The target is a DUF5071 domain-containing protein from the Telluria group.

Target sequence: MPNSTKLTDKSDTRAAEAIVAAGGAAAPELLEWVQDINWPVAKILAPFLASAGSNVVPEIRQIFASNDDTWKWSVVVGVVAKSSELIALLRPELERIVHAPTVGERSEGLEQFVAKLLESA

Starting nanobody, numbered sequentially along the chain: QVQLVESGGGLVRPGGSLRLSCAASGSTSSILIMGWYRQAPGKQRELVARITSRGYTRYADSVKGRFTISRDNAKNAVYLQMNSLKPEDTAVYYCNAYSFSGDPAEYWGQGTQVTVSS

Computed backbone of the complex, before any changes:
């Protein structure tokens, strides 16, 4: 039987809840489970990742550099937007999305959302 | 503070068409993105289409070329024209909106049933 504290399925909310309940710093690898904010596990893990501070910044930068616009959207709305620390640490990347969005970022709504996020920050 | 109400669902035969409507009311001036998700029995809710206030669109691969999303900013409404419907399109369709008025907020409608069956 797989270990119940290890995620193997995007709908295994019990495992996601156990990870959060165990506490400590959220592992950046958990960001792979926030590829779509509408996944059941993503809704549970995103606030936990938002509390991780600088620990998750390198992985988020890699996501922002990718072509996976759904993942970018999920991380912005679920993780980054929930943390003033992450907004500050990722400000250069957020500014790039506003000033030089890719076609996919524009179609996903990232440009407009991030512009509002930075106005309020 | 935003309420979303869907309409236009129903029963249609394969190959048929339906047009879904979603009207937003309340604090609508801060709505940035509207869209449609669907959930079939026993499945996860999935994106169907989304549209920004500037008119940029995104579609699920499974509906490209068959479905068209449109938006009327003056009426705060979003529409989904569904053509060439298939049994696998059977689901409850939910209207969705993201707003930003200080804090980001997400809103969902109650859903409207679409059934494609002979």
């Amino acid at each position: 039987m797989p270990n119940s504290t290890k995620l193997t399925d995007k709908s295994d909310t019990r495992a996601a809840e156990a990870i959060v309940a165990a506490g400590g710093a959220a592992a950046p690898e958990l960001l792979e489970w926030v590829q779509d904010i509408n996944w059941p596990v993503a809704k549970i893990l995103a606030p936990f990742l938002a509390s991780a501070g600088s620990n998750v910044v390198p992985e988020i930068r890699q996501i922002f550099a990718s072509n996976d616009d759904t993942w970018k959207w999920s991380v912005v709305v679920g993780v980054v937007a929930k943390s003033s620390e992450l907004i500050a640490l990722l400000r250069p990347e957020l500014e790039r999305i506003v000033h030089a969005p890719t076609v996919g970022e524009r179609s996903e709504g990232l440009e407009q959302f991030v512009a509002k996020l930075l106005e309020s920050a | 503070q935003v309420q979303l109400v869907e309409s236009g669902g129903g029963l249609v035969r394969p190959g048929g068409s339906l047009r879904l409507s979603c009207a937003a009311s309340g604090s609508t001036s801060s709505i940035l993105i509207m869209g449609w998700y669907r959930q079939a029995p026993g499945k996860q809710r999935e994106l169907v289409a989304r549209i920004t206030s500037r008119g940029y669109t995104r579609y699920a691969d499974s509906v490209k070329g068959r479905f068209t999303i449109s938006r009327d900013n003056a009426k705060n409404a979003v529409y989904l024209q569904m053509n060439s419907l298939k049994p696998e399109d059977t689901a409850v369709y939910y209207c969705n909106a993201y707003s930003f008025s200080g804090d980001p907020a997400e809103y969902w409608g109650q859903g409207t049933q679409v059934t494609v069956s002979s």

All structures and binding effects here are inferred by computation, not observed.

## Variant 1

L32E and F100E replace two binder residues: L32 (CDR1) rests on target F113 and K116, and F100 (CDR3) on those two and L117. In terms of predicted binding, this is a large step backward from the starting design. No reliable pose emerges, probably because carboxylates suit this largely nonpolar patch poorly, despite the lysine.

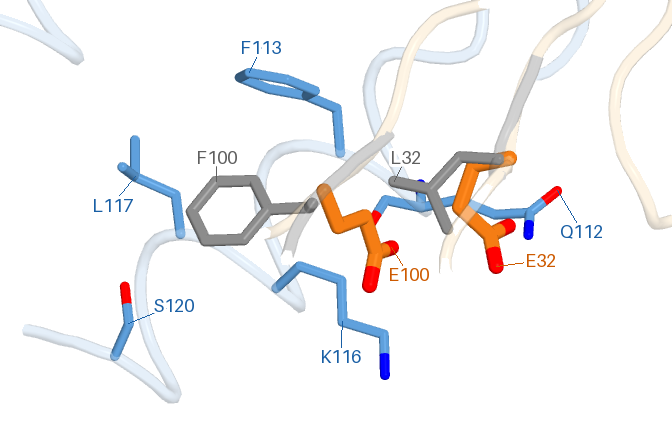
L32E and F100E overlaid on the earlier pose near target F113, K116 and L117, with old side chains gray, new ones orange and target residues blue. Only one of the repeated predictions is pictured each time, with dashes for its possible hydrogen bonds; the description keeps to bonds found in a majority of the models.

## Variant 2

F100H changes the same ring, and P104N replaces a CDR3 proline lying against target F113. Introducing them is expected to lower binding. The pose becomes uncertain; both side chains are more polar and may cover F113 less well.

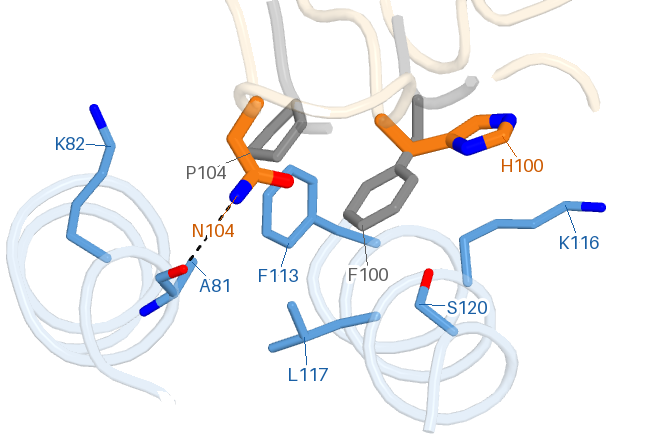
F100H and P104N near target K82, F113, K116 and L117.

## Variant 3

L32R alters the leucine on target F113 and K116, while Y56F removes the hydroxyl from a CDR2 ring resting on target R106. The model expects binding to fall sharply. It finds no dependable pose. A positive charge beside target K116 is a plausible cause, though neither mutation is tested alone.

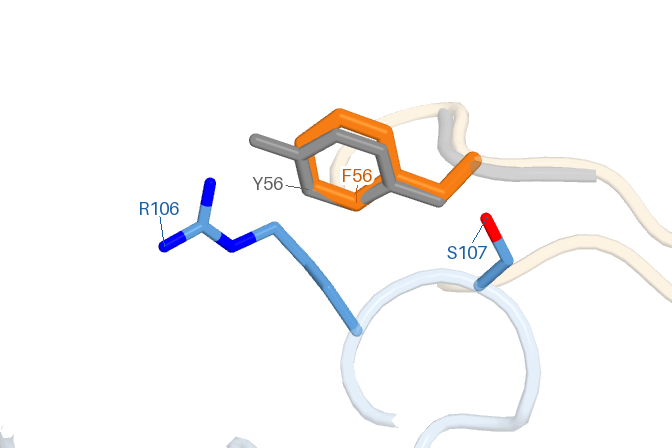
Y56F overlaid on the earlier pose beside target R106 and S107.

## Variant 4

L32Q and F100E revisit the residues covering target F113, and T57N changes a CDR2 residue grazing target S107. Predicted affinity decreases greatly relative to the baseline, still the starting design. The binder cannot be placed reliably, again suggesting that the patch needs nonpolar cover.

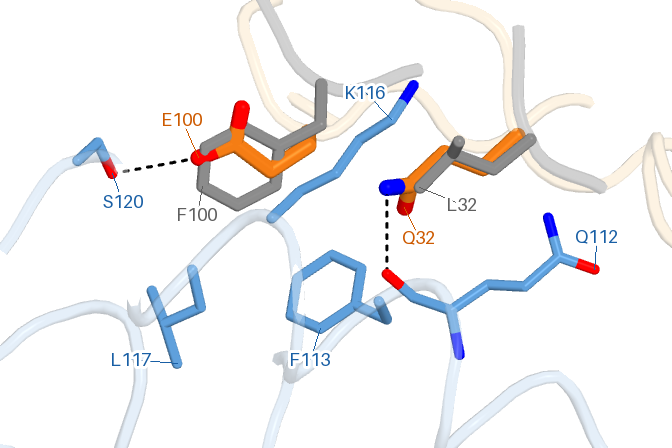
L32Q and F100E near target F113, K116 and L117.

## Variant 5

I33V shortens a CDR1 residue touching target W73 and G109, Y56W enlarges the ring on target R106, and F100Y adds a hydroxyl to the ring on target F113, K116 and L117. This variant is predicted to bind more strongly and becomes the baseline.

V33 retains only target W73, and W56 stays on R106. Y100 keeps its partners and reaches target S120, while binder Y98 picks up target V77. Preserving and extending the aromatic contacts may help, but the credit cannot be divided.

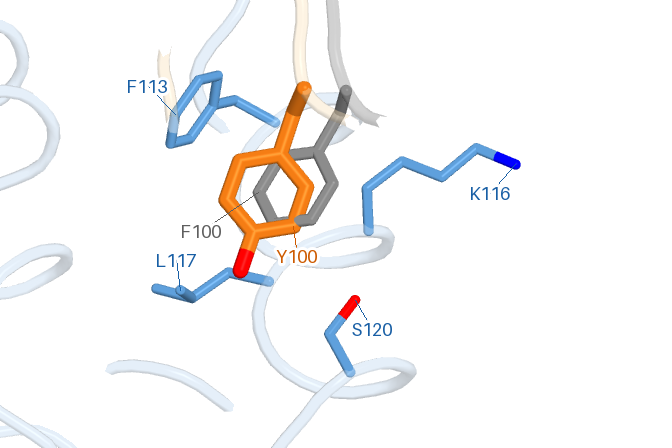
F100Y with target F113, K116, L117 and S120.

## Variant 6

Y100S, G102R and P104T all fall in CDR3. Y100 covers the target's F113 patch, G102 brushes target S120, and P104 meets target A81, K82 and F113. In modelled binding, the variant is far behind the baseline. No trustworthy pose remains, plausibly because serine cannot replace the ring's surface and arginine adds charge near target lysines.

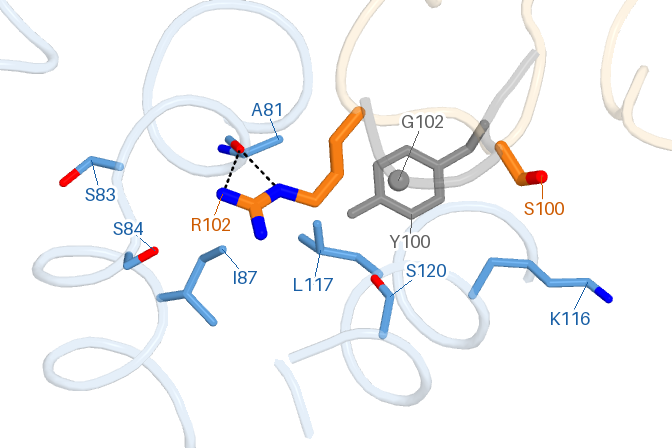
Y100S and G102R near target A81, K116, L117 and S120.

## Variant 7

L32A and Y100R replace two residues that share target F113 and K116. Introducing them is predicted to lower binding greatly. The pose is unresolved. Alanine likely leaves a gap, and arginine may be repelled by target K116.

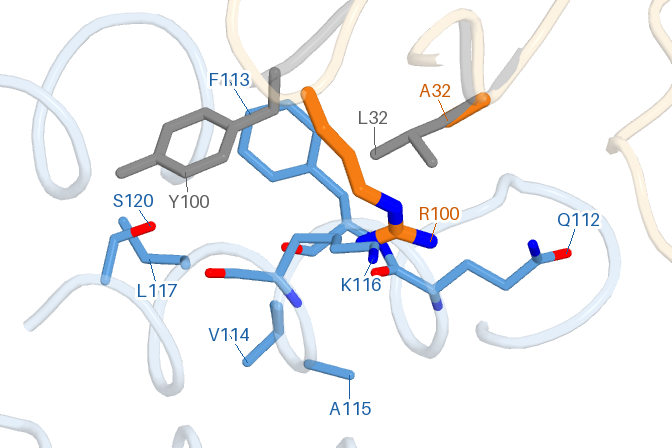
L32A and Y100R overlaid on the earlier pose near target F113, K116 and L117.

## Variant 8

W56K replaces the ring on target R106, and Y100I the ring spanning target F113 to S120. The model expects binding to fall.

The pose shifts. K56 leaves target R106 for S107 and a salt bridge with E108, while I100 touches target Q112, F113 and K116 but misses L117 and S120. Binder R50 loses its hydrogen bond to the target E108 backbone. The new charge pair apparently does not compensate for losing both rings.

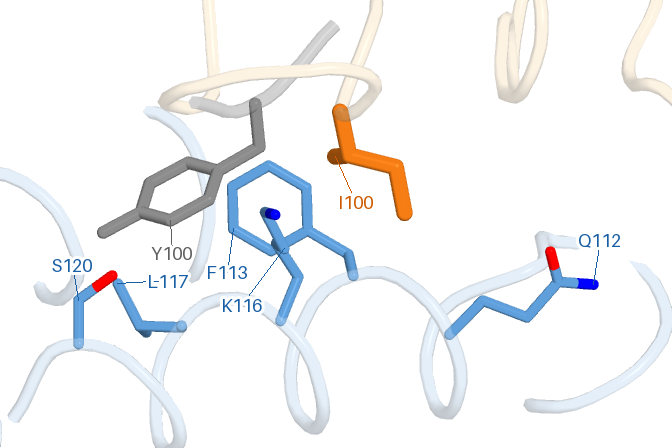
Y100I with target Q112, F113, K116, L117 and S120.

## Variant 9

R50Y and R58W replace two CDR2 arginines that form salt bridges with target E108, and Y100S removes the ring on target F113. Computed affinity decreases steeply against the baseline. No convincing pose is found. Losing both charge pairs is probably costly, but Y100S could also account for the result.

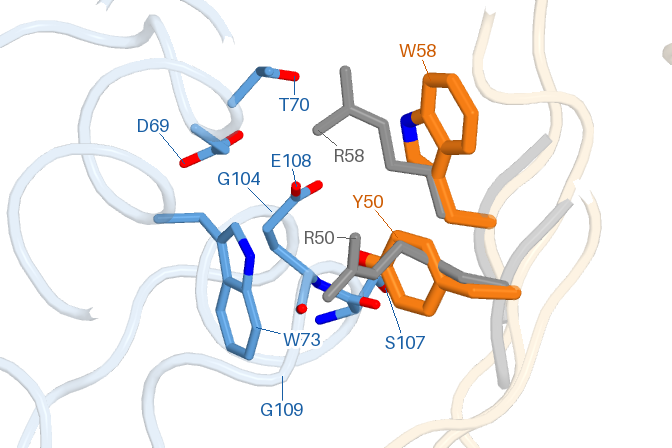
R50Y and R58W overlaid on the earlier pose near target T70, W73 and E108.

## Variant 10

L32V trims the leucine on target F113 and K116. R54Q replaces a CDR2 arginine that pairs with target E111 and contacts Q112. This variant is expected to bind more strongly, and both mutations join the baseline.

V32 keeps its partners and adds target Q112. Q54 still lies against Q112, with its backbone hydrogen bond intact, but loses the salt bridge. That bridge appears dispensable, and the compact valine may fit more snugly.

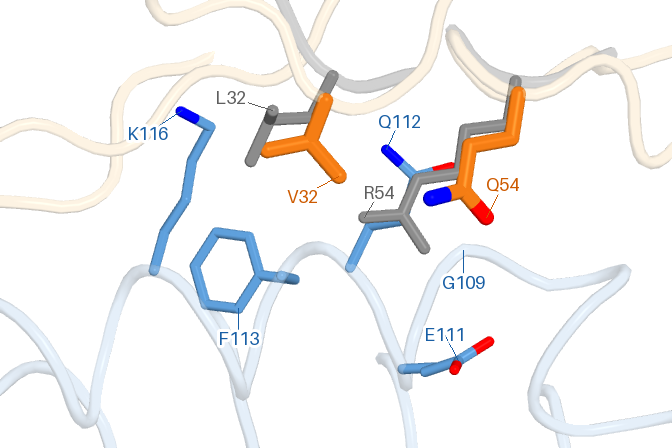
L32V and R54Q with target E111, Q112, F113 and K116.

## Variant 11

S30M changes a CDR1 residue skimming target K116, and Y98F a CDR3 ring on target W73 and V77. R58Q replaces an arginine that hydrogen-bonds to target T70, touches S107 and pairs with E108. For predicted binding, this is a major step backward.

M30 finds no lasting contact, and F98 keeps both partners. Q58 has only a hydrogen bond to target E108, against which binder R50 also stops packing. The disruption around E108 is the likeliest explanation.

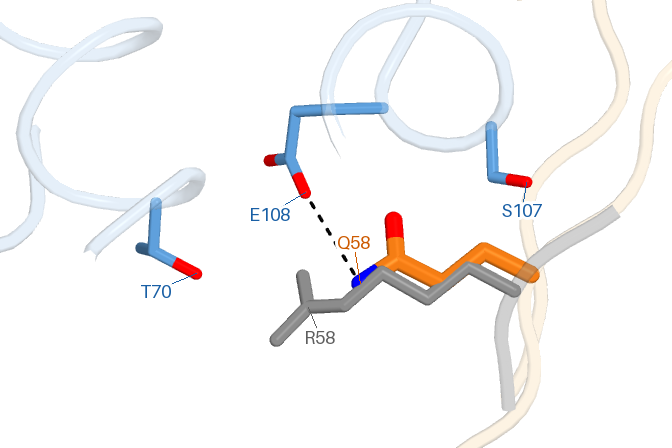
R58Q with target T70, S107 and E108.

## Variant 12

Y98N replaces the ring on target W73 and V77, and P104W the proline on target A81, K82 and F113. Introducing them is expected to raise binding substantially, making this the baseline.

N98 retains target W73, while W104 lies against target I37, V77 and F113. The indole seems to bridge these hydrophobic residues, perhaps using room freed at position 98, although the two effects are not separated.

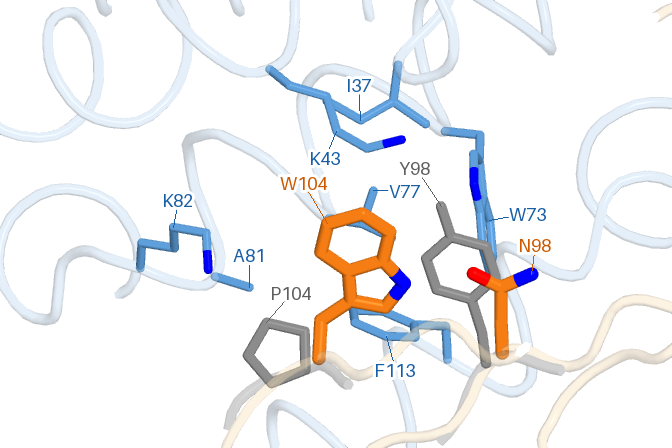
Y98N and P104W with target I37, W73, V77 and F113.

## Variant 13

S30N alters the serine at the edge of target K116, W56M the ring on target R106, and Y100N the ring on target F113, K116 and L117. The model expects a steep fall in binding.

N30 remains peripheral, and M56 touches target R106 and S107. N100 hydrogen-bonds to the target F113 backbone but loses L117. Binder T52 and Q54 lose their hydrogen bonds to target Q112. Smaller side chains probably seat the loops less well, despite a new salt bridge from binder D103 to target K82.

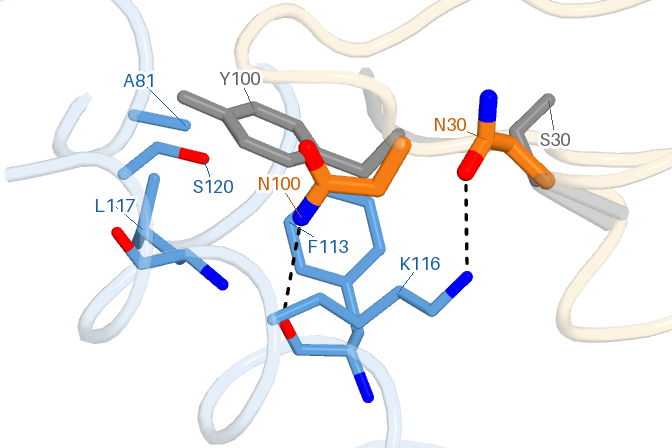
S30N and Y100N near target F113, K116 and L117.

## Variant 14

I31V changes a CDR1 residue with no persistent target contact, and E106Q neutralizes a CDR3 glutamate paired with target K43. Predicted affinity is roughly maintained, and the baseline stands. V31 stays out of contact, while Q106 hydrogen-bonds to target N38, perhaps offsetting the lost salt bridge.

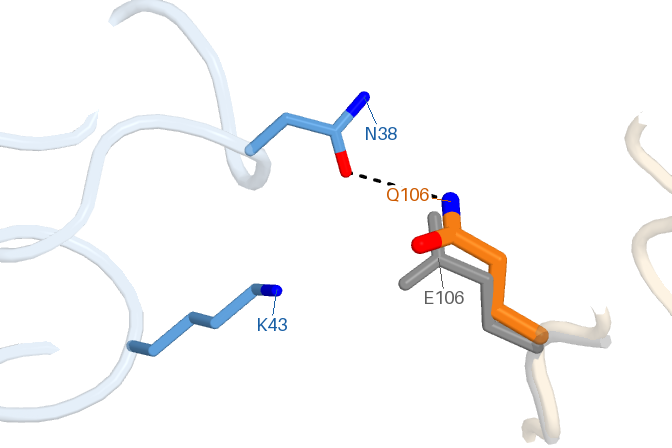
E106Q with target N38 and K43.

## Variant 15

T57N changes a residue whose backbone hydrogen-bonds to target S107, Y100V the ring on target F113, K116 and L117, and G102A the glycine near target S120. This variant is predicted to bind less strongly than the baseline.

N57 and A102 preserve the old contacts, and binder D103 pairs with target K82. V100 falls short of target L117, the likeliest cost.

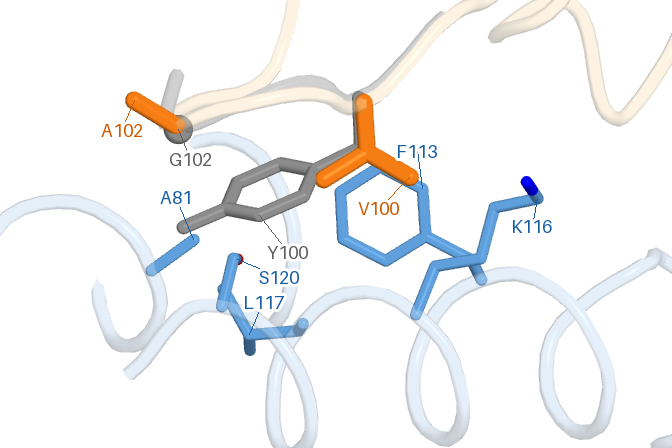
Y100V and G102A near target F113, K116, L117 and S120.

## Variant 16

S30D places an acid where serine grazes target K116. R50G removes an arginine that grips target E108 through a salt bridge and a hydrogen bond to its backbone. In computed binding, this is a large step down from the baseline.

D30 forms a salt bridge with target K116, but G50 has no stable contact, and binder Q54 and T57 lose their backbone hydrogen bonds. R50 probably helps hold CDR2 in place.

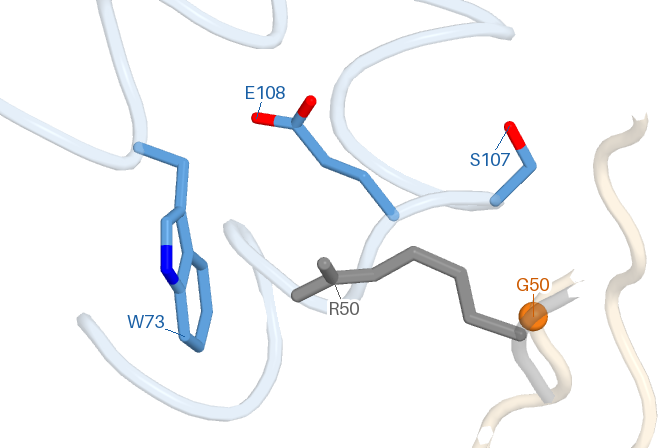
R50G with target W73, S107 and E108.

## What the target favors

Variant 12 is the best design overall, predicted to bind far better than the start and with a confidently modelled interface. It carries L32V, I33V, R54Q, Y56W, Y98N, F100Y and P104W.

Final sequence: QVQLVESGGGLVRPGGSLRLSCAASGSTSSIVVMGWYRQAPGKQRELVARITSQGWTRYADSVKGRFTISRDNAKNAVYLQMNSLKPEDTAVYYCNANSYSGDWAEYWGQGTQVTVSS

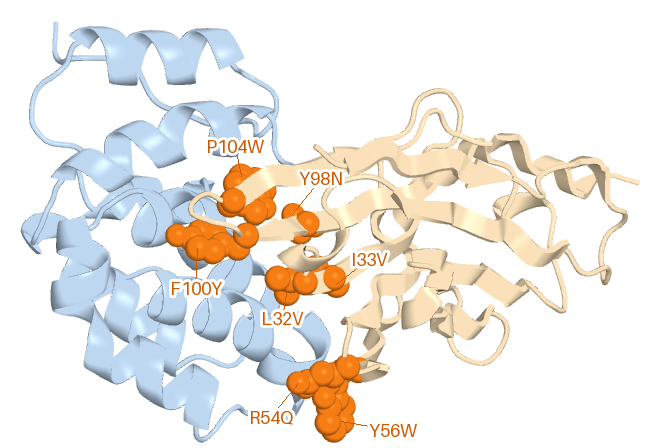
The final complex, with the target pale blue, the binder pale orange and mutated side chains as orange spheres.

The predictions favor nonpolar cover around target F113: valine or leucine at binder position 32, tyrosine or phenylalanine at 100 to reach target L117, and tryptophan at 104, alongside the smaller N98, to span target I37 and V77. They also favor binder R50 and R58 on target E108, tryptophan at 56 on target R106, and intact hydrogen bonds from binder positions 52 to 54 to target Q112. The salt bridges to target E111 and K43 look optional.

Because every variant combines mutations, these preferences are inferences. They argue against polar, charged or very small residues at 32, against giving up the phenyl ring at 100, and against trading either arginine on target E108, or a well-packed ring, for a new salt bridge elsewhere.